Fitting a minibinder to a Lactobacillus CAT RNA binding domain-containing protein

A patch of greasy helical surface surrounded by charged side chains sets a binder two tasks: it must cover the hydrocarbon closely, and it must avoid burying polar groups without a partner. That was the problem at this site on a CAT RNA binding domain-containing protein from Lactobacillus, where leucines, isoleucines and aromatic rings lay among lysines and glutamates. All structures and binding effects described here were computed, and none was measured.

Target sequence: MLISQVLNNNVILVEDGGKQKIIWGRGIGFKAHAGENYKLKSQDKVFSAISDDDKWLASFKKLSEEVPRKYFELTEKIIQLAREEIDANFDEHLLIPLTDHIFFAVKRYDMGLELSNPMLFDIKRFFHKNTRLVNKLSV

Starting binder, 77 residues: MEKVSKEELEKFSDEELREMLEEYFFSLLKAFKEMQEEVKERGEKPTLEDFEEALDEFLKENGSYFQLVKSELKKRH

This is the structural model for those sequences.
């Protein structure tokens, strides 16, 4: 895997076979540089539901500094479930907002009942594009 | 969520079957909301483990049904 960018001390963007991935592991970004080869370690987690867009990466970096990796791992499971079971590909649209929502719900338990408008908009847009299911949720 | 028989699935169009699969994914989000409400009713705070358990329970309850609907779509291709 070729390092494309170091996001922080624990998170790097890599290219693997022409595909972009985020690798998250303790200390893997420390003293690492773009252009170096990276060998995946057993403790590392790989995130594929990502974008190489600068704004997206900046948002991921900021959230990764505030939210434990386990929340991102749960969200990645949900995204992979949707791809495998219903052939739905959310691309990079859910990883950040759904992770933030779950983390917010855990930390602010008195407010964890509804999705935020931006997250709900992204979900509705995806389902409207592929199915009519969004209309059922709006009613 | 509403589950229909295997025989009823044969009556649905491809678009309707895809909508049913996506409706079951949204049912996961509803399951998260219900779990959060139950935890709050007990005077407790939801944990990450609560979300993980809700996902696992959802898959246990609905996984075979998702596979049944997918199998009907696959027969048509």
């Amino acid at each position: 895997m070729l390092i494309s960018q170091v996001l922080n001390n624990n998170v790097i963007l890599v290219e693997d076979g022409g595909k972009q991935k985020i690798i998250w592991g303790r200390g893997i970004g420390f003293k690492a540089h773009a252009g170096e080869n990276y060998k995946l370690k057993s403790q590392d987690k790989v995130f594929s539901a990502i974008s190489d867009d600068d704004k997206w990466l900046a948002s991921f970096k900021k959230l990764s500094e505030e939210v434990p990796r386990k929340y991102f791992e749960l969200t990645e499971k949900i995204i992979q479930l949707a791809r495998e079971e219903i052939d739905a590909n959310f691309d990079e649209h859910l990883l950040i907002p759904l992770t933030d929502h779950i983390f917010f719900a855990v930390k602010r338990y008195d407010m964890g009942l509804e999705l935020s408008n931006p997250m709900l908009f992204d979900i509705k847009r995806f389902f409207h594009k592929n199915t009519r299911l969004v209309n059922k949720l709006s009613v | 969520m509403e589950k229909v028989s295997k025989e009823e699935l044969e009556k649905f169009s491809d678009e309707e079957l895809r909508e049913m699969l996506e409706e079951y994914f949204f049912s996961l989000l509803k399951a998260f909301k219900e779990m959060q409400e139950e935890v709050k009713e007990r005077g407790e705070k939801p944990t990450l483990e609560d979300f993980e358990e809700a996902l696992d329970e959802f898959l246990k309850e609905n996984g075979s049904y998702f596979q049944l609907v997918k199998s009907e779509l696959k027969k048509r291709h």

The binder faced the target with its second and third helices and the loop between them. At each step a script made one or more substitutions in the parent sequence, meaning the best binder so far, and the variant was compared with that parent.

The first step combined E19R, K30H and K45M. In helix 2, E19 and K30 only grazed target L133 and L137, respectively, while K45 in the loop lay against target Y109. The modelled interface deteriorated, and the variant could not be placed reliably. Charge had changed at all three positions, so no single substitution could be blamed.

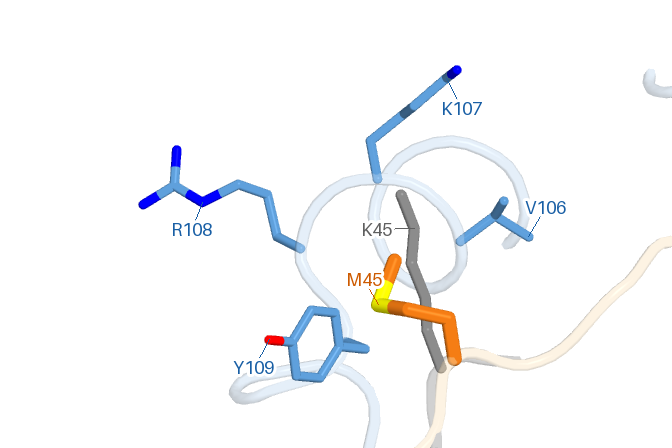
K45M, overlaid on the parent's pose near target V106 and Y109, with the old side chain gray, the new one orange and target residues blue. Here and below, any dashes link polar atoms that lie close in one sampled model; the text follows the consensus of the predictions, so the two can differ.

E15N replaced a helix 2 glutamate that had no consistent contact with the target. It came out behind in the prediction, with no dependable pose. The contacts offered no explanation, although asparagine is generally a poorer helix former than glutamate.

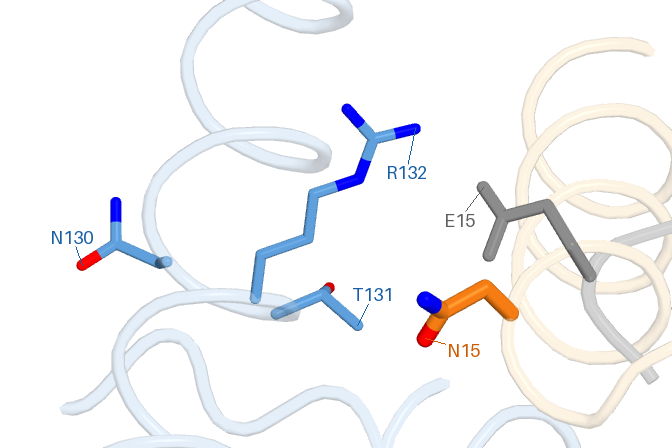
E15N near target N130, T131 and R132.

Next came F25K, at a helix 2 ring nestled among target I78, A82, I86, F90 and F127. The substitution was predicted to destabilize the complex, and the binding geometry became uncertain. Lysine presumably left this hydrophobic hollow poorly filled while bringing in a charge that is costly to bury.

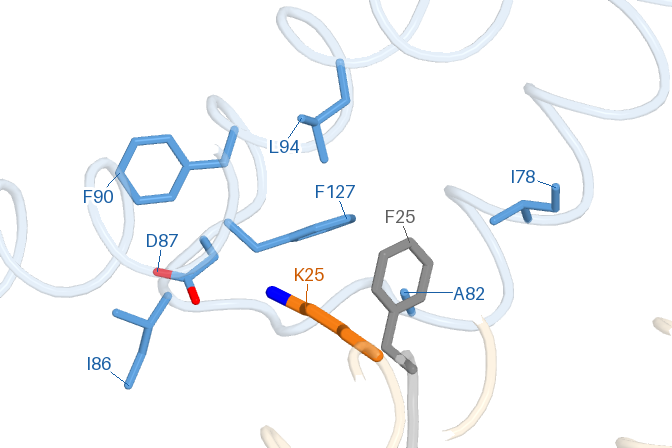
F25K among target I78, A82, I86, F90 and F127.

In the loop, P46W exchanged a proline that brushed target A105 and V106 for tryptophan. The modelled interaction got weaker, and no clear arrangement emerged. Proline may have been helping to shape the loop, or the indole may have lacked room.

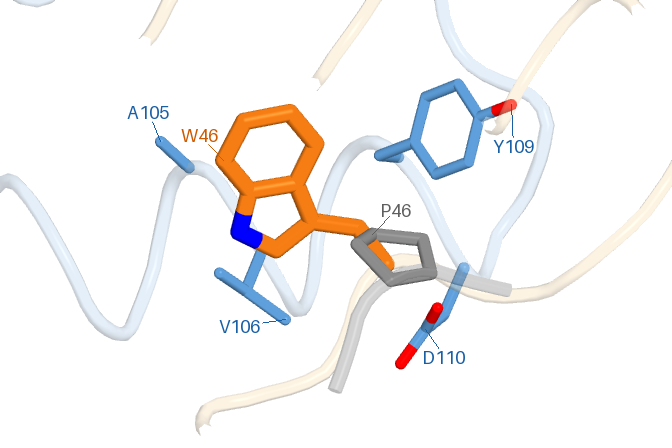
P46W beside target A105, V106 and Y109.

K33E reversed the charge of a helix 2 residue that had no regular partner on the target. This variant came out ahead in the prediction. E33 hydrogen bonded to the backbone of target M119 and L120 and rested against L120, while binder K45 gained a salt bridge to target D110. A carboxylate can accept hydrogen bonds from exposed backbone amides, which lysine cannot, and that probably explained the gain. K33E entered the parent sequence.

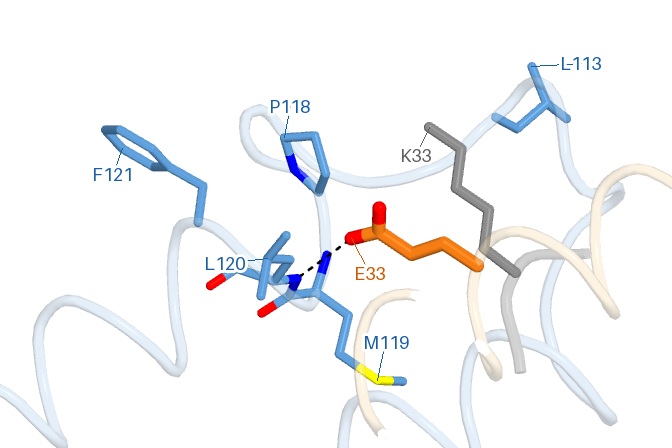
K33E near target P118, M119 and L120.

E22V altered a helix 2 glutamate that leaned on target F127. Predicted binding diminished, and the model settled on no convincing pose. Valine, though more hydrophobic, is short and branched close to the backbone, so it may have failed to reach the ring or suited the helix less well.

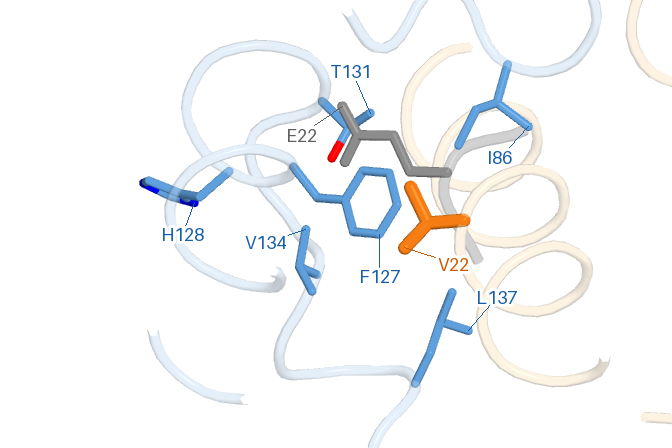
E22V near target I86, F127 and T131.

L21F, P46M and K70N were then tried together. L21 in helix 2 touched target I86, and P46 still skimmed target A105 and V106. The binder's K70, in helix 3, hydrogen bonded to the backbone of target E84 and lay along E85. The modelled interface deteriorated sharply, leaving no trustworthy pose. Crowding at position 21, a looser loop or the loss of lysine's reach could each have contributed.

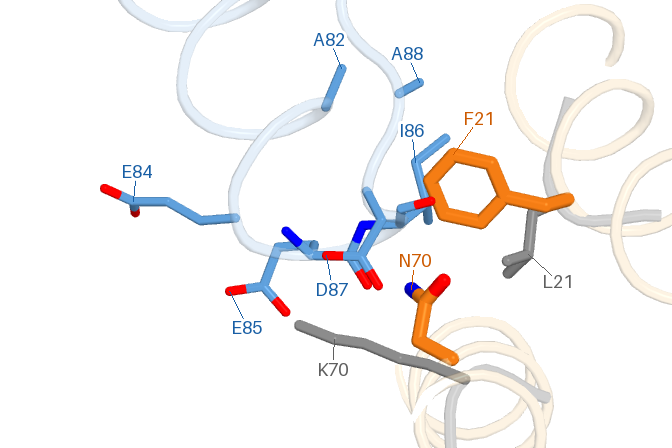
K70N and L21F, overlaid on the parent's pose near target E84, E85 and I86.

E19Q neutralized a glutamate that made no steady contact in this parent. The variant fell behind in the prediction and could not be positioned with confidence. The contacts did not account for this, but with side chains so alike in size, the lost charge was a plausible cause.

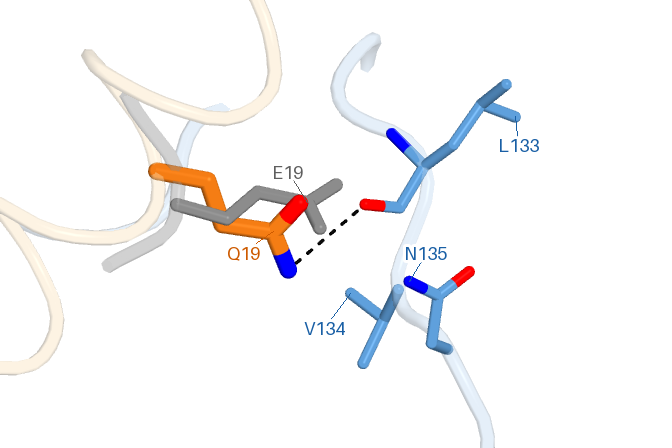
E19Q near target L133, V134 and N135.

In helix 3, Q67I replaced a glutamine that hydrogen bonded to target E85. It was predicted to destabilize the complex severely, and the pose was left unresolved. Isoleucine cannot donate that bond, and it probably made a poor neighbour for the carboxylate.

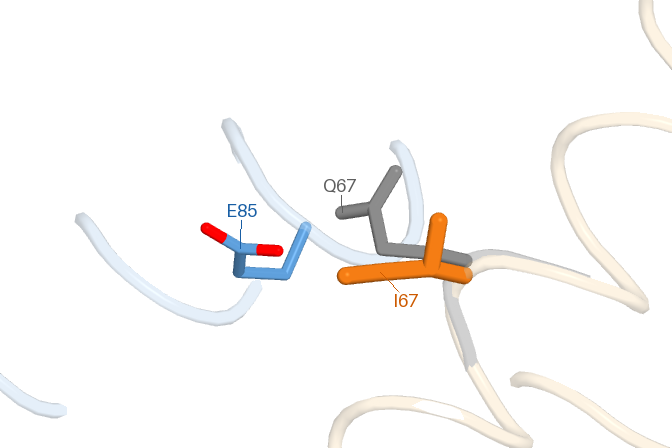
Q67I, overlaid on the parent's pose beside target E85.

F26I changed a helix 2 ring that lay across target L120, I123, K124 and F127. The modelled interaction weakened, with no reliable placement. Because isoleucine is also hydrophobic, shape seemed the likelier issue: its branch next to the backbone may have fitted this surface, or the helix, poorly.

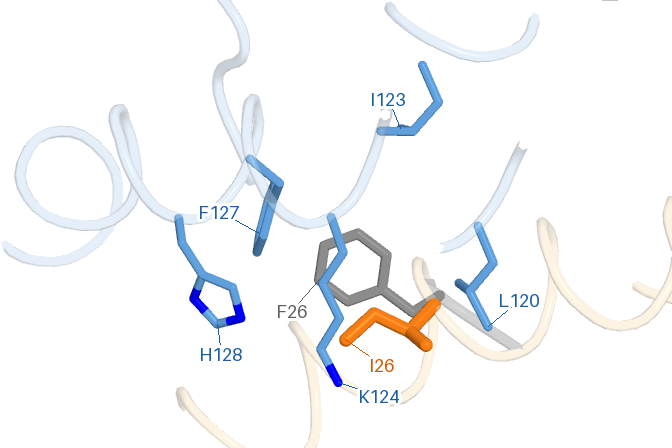
F26I, overlaid on the parent's pose near target L120, I123, K124 and F127.

L48M was made in helix 3, where the leucine sat against the target's K70 and Y71. Conservative as it looked, it was predicted to diminish binding greatly, and no credible pose remained. The more flexible methionine may have lost leucine's compact fit, but the contacts did not explain so large an effect.

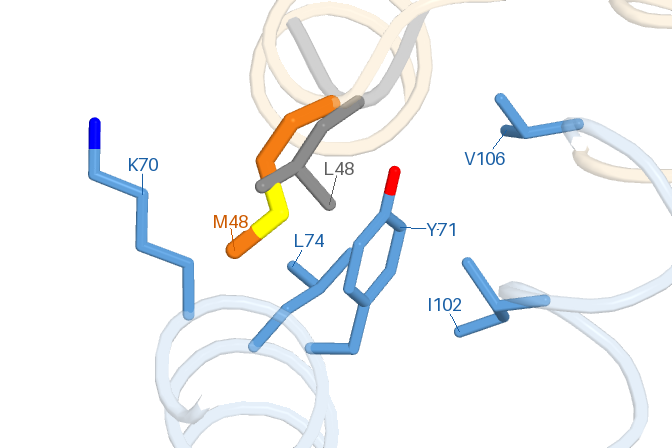
L48M beside target K70, Y71 and L74.

Q36M removed the amide from a helix 2 residue in only marginal contact with target A105 and M119. The variant came out behind in the prediction, its docking uncertain. The cause was unclear; nearness to nonpolar target residues was apparently not enough to make methionine useful.

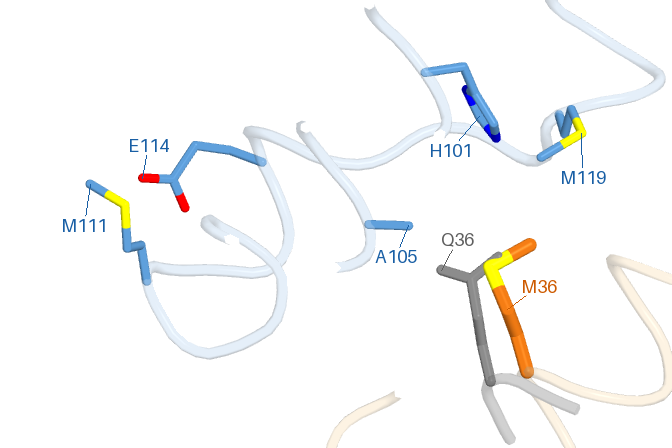
Q36M near target H101, A105 and M119.

F66L shortened a helix 3 side chain that rested on target I86. The modelled interaction got much weaker, and the binder found no well-defined position. Leucine probably covered I86 less completely, and the ring may also have supported the binder's own helix packing.

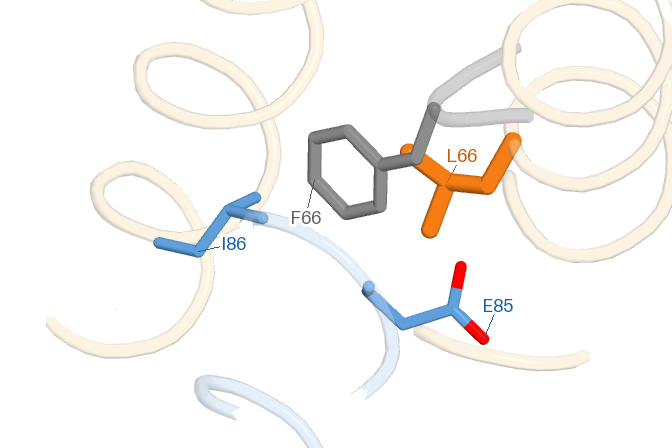
F66L beside target E85 and I86.

L29F made the opposite exchange in helix 2, at a leucine touching target L120 and I123. The modelled interface improved greatly. F29 kept both partners and also reached target I78 and L98. Elsewhere, binder F25 picked up target L81, and binder K70 formed a salt bridge with target E85. The ring appeared to fill hydrophobic space that leucine had left open, seating the binder more snugly. L29F joined K33E in the parent sequence.

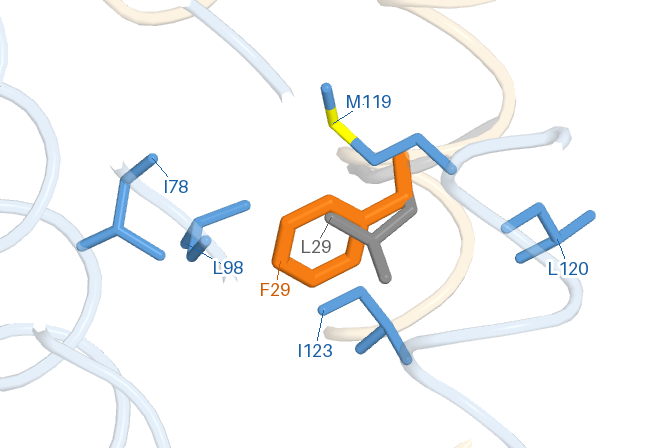
L29F among target I78, L98, M119, L120 and I123.

Another step grouped K45Y, P46A and L59I. K45 lay on target Y109 and paired with D110, P46 lightly touched target A105 and V106, and L59 in helix 3 met target L81. The set was predicted to destabilize the complex. Y45 retained Y109 but lost the salt bridge, A46 only grazed V106, and I59 stayed on L81. Binder F26, L55 and F58 added contacts with target L120, I78 and L81, respectively, yet these did not compensate. The missing ion pair or proline may have mattered, though neither was isolated here.

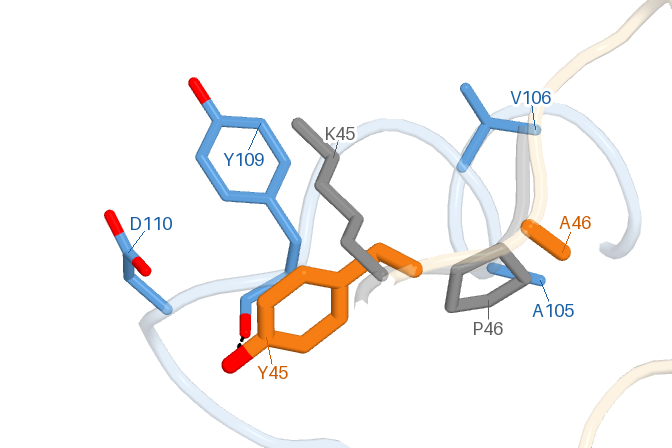
K45Y and P46A near target A105, V106, Y109 and D110.

F26L, L55F and V69I followed as a group. F26 now contacted target I123, K124 and F127; in helix 3, L55 touched target K77 and V69 had no lasting partner. Together they were predicted to boost binding. L26 lay against target L120, K124 and F127, F55 spread across target L74, K77, I78 and L81, and I69 remained unengaged. Binder F58 also met target L81, while binder E33 lost its packing with target L120 and binder D56 its salt bridge to target K77. The broader reach of F55 was a plausible source of the gain, but the credit could not be divided. Leucine, branching farther from the backbone than isoleucine, seemed acceptable at position 26 in this setting. All three were carried forward.

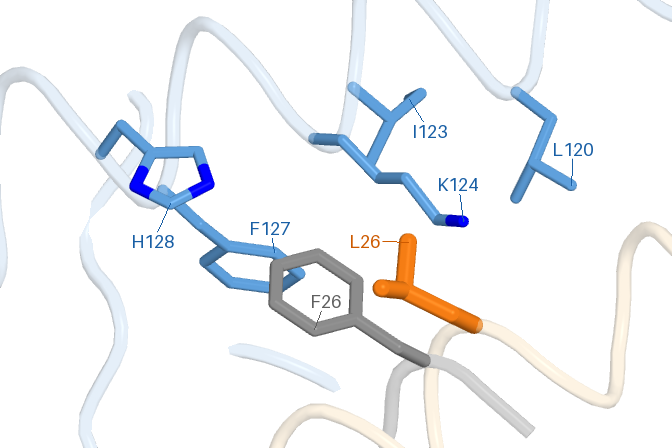
F26L beside target L120, I123, K124 and F127.

E19Q was tried again, this time with E34N and F51L. E19 by now formed a salt bridge with target R132, E34 in helix 2 had no steady contact, and F51 in helix 3 sat against target I102, A105 and V106. The variant came out far behind in the prediction, and its pose shifted. Neither Q19 nor N34 engaged the target, and L51 touched target L74 instead of the ring's former partners. Binder E22 also lost its salt bridge to R132, and binder L26 its contact with target K124. Giving up both an aromatic anchor and the ion pairs probably unseated the binder, though their shares were unknown.

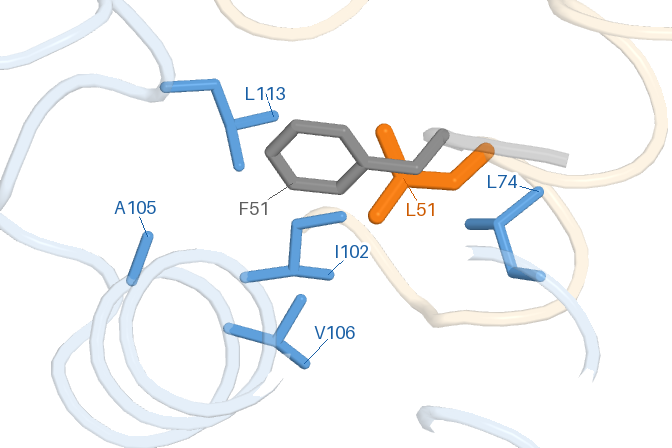
F51L near target L74, I102, A105 and V106.

K40V replaced a helix 2 lysine lying against target Y109. Predicted binding was essentially unchanged. V40 still touched the tyrosine, suggesting that this contact needed only hydrocarbon. Binder F29 regained target I78 and binder E33 a hydrogen bond to the backbone of target M119, while binder E22 lost its salt bridge to target R132. The parent sequence kept its lysine.

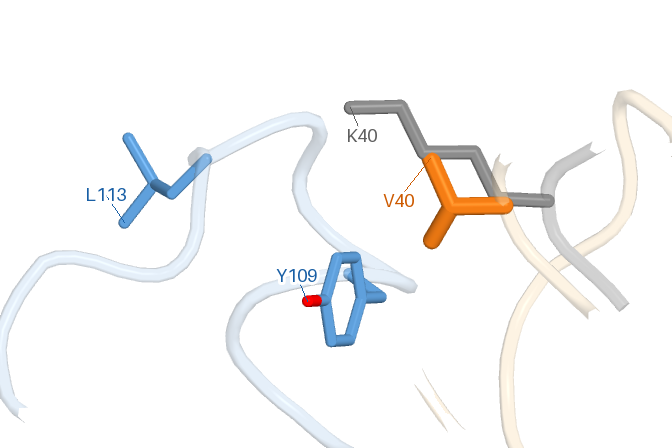
K40V beside target Y109 and L113.

The best design overall carried F26L, L29F, K33E, L55F and V69I. It came out far ahead of the start in the prediction, with a confidently modelled interface.

Final binder: MEKVSKEELEKFSDEELREMLEEYFLSLFKAFEEMQEEVKERGEKPTLEDFEEAFDEFLKENGSYFQLIKSELKKRH

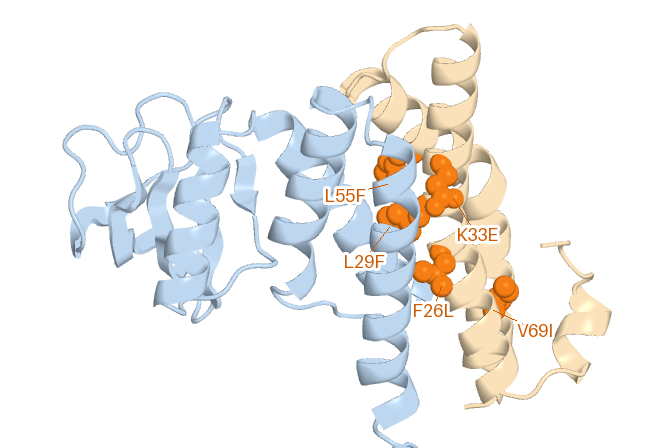
The whole final complex, with the target pale blue, the binder pale orange and side chains that differ from the start as orange spheres.

For this target, the predictions favored a broad hydrophobic face rich in phenylalanine. On the binder, F25 filled the hollow around target I78, I86, F90 and F127, and F29 reached target L98, M119 and I123. F51 covered target I102, A105 and V106, F55 spanned target L74 to L81, and F66 rested on target I86. The evidence for rings was clearest at positions 25, 29 and 66, which were tested singly. Leucine was preferred to methionine at 48, and position 26 accommodated phenylalanine or, alongside other changes, leucine.

Around that core, the predictions favored polar groups matched to the target: binder E19 and E22 facing target R132, and binder Q67 and K70 facing target E84 and E85. Glutamate was preferred to lysine at 33, although in the final model it lay against target S116 without its earlier backbone hydrogen bonds. The changes to avoid, by these predictions, were a charge at 25, a smaller side chain at 66, valine at 22, isoleucine at 26 and loss of the hydrogen bond donor at 67. No variant that replaced loop residues K45 or P46 came out ahead, and added hydrophobicity at the rim brought no predicted benefit.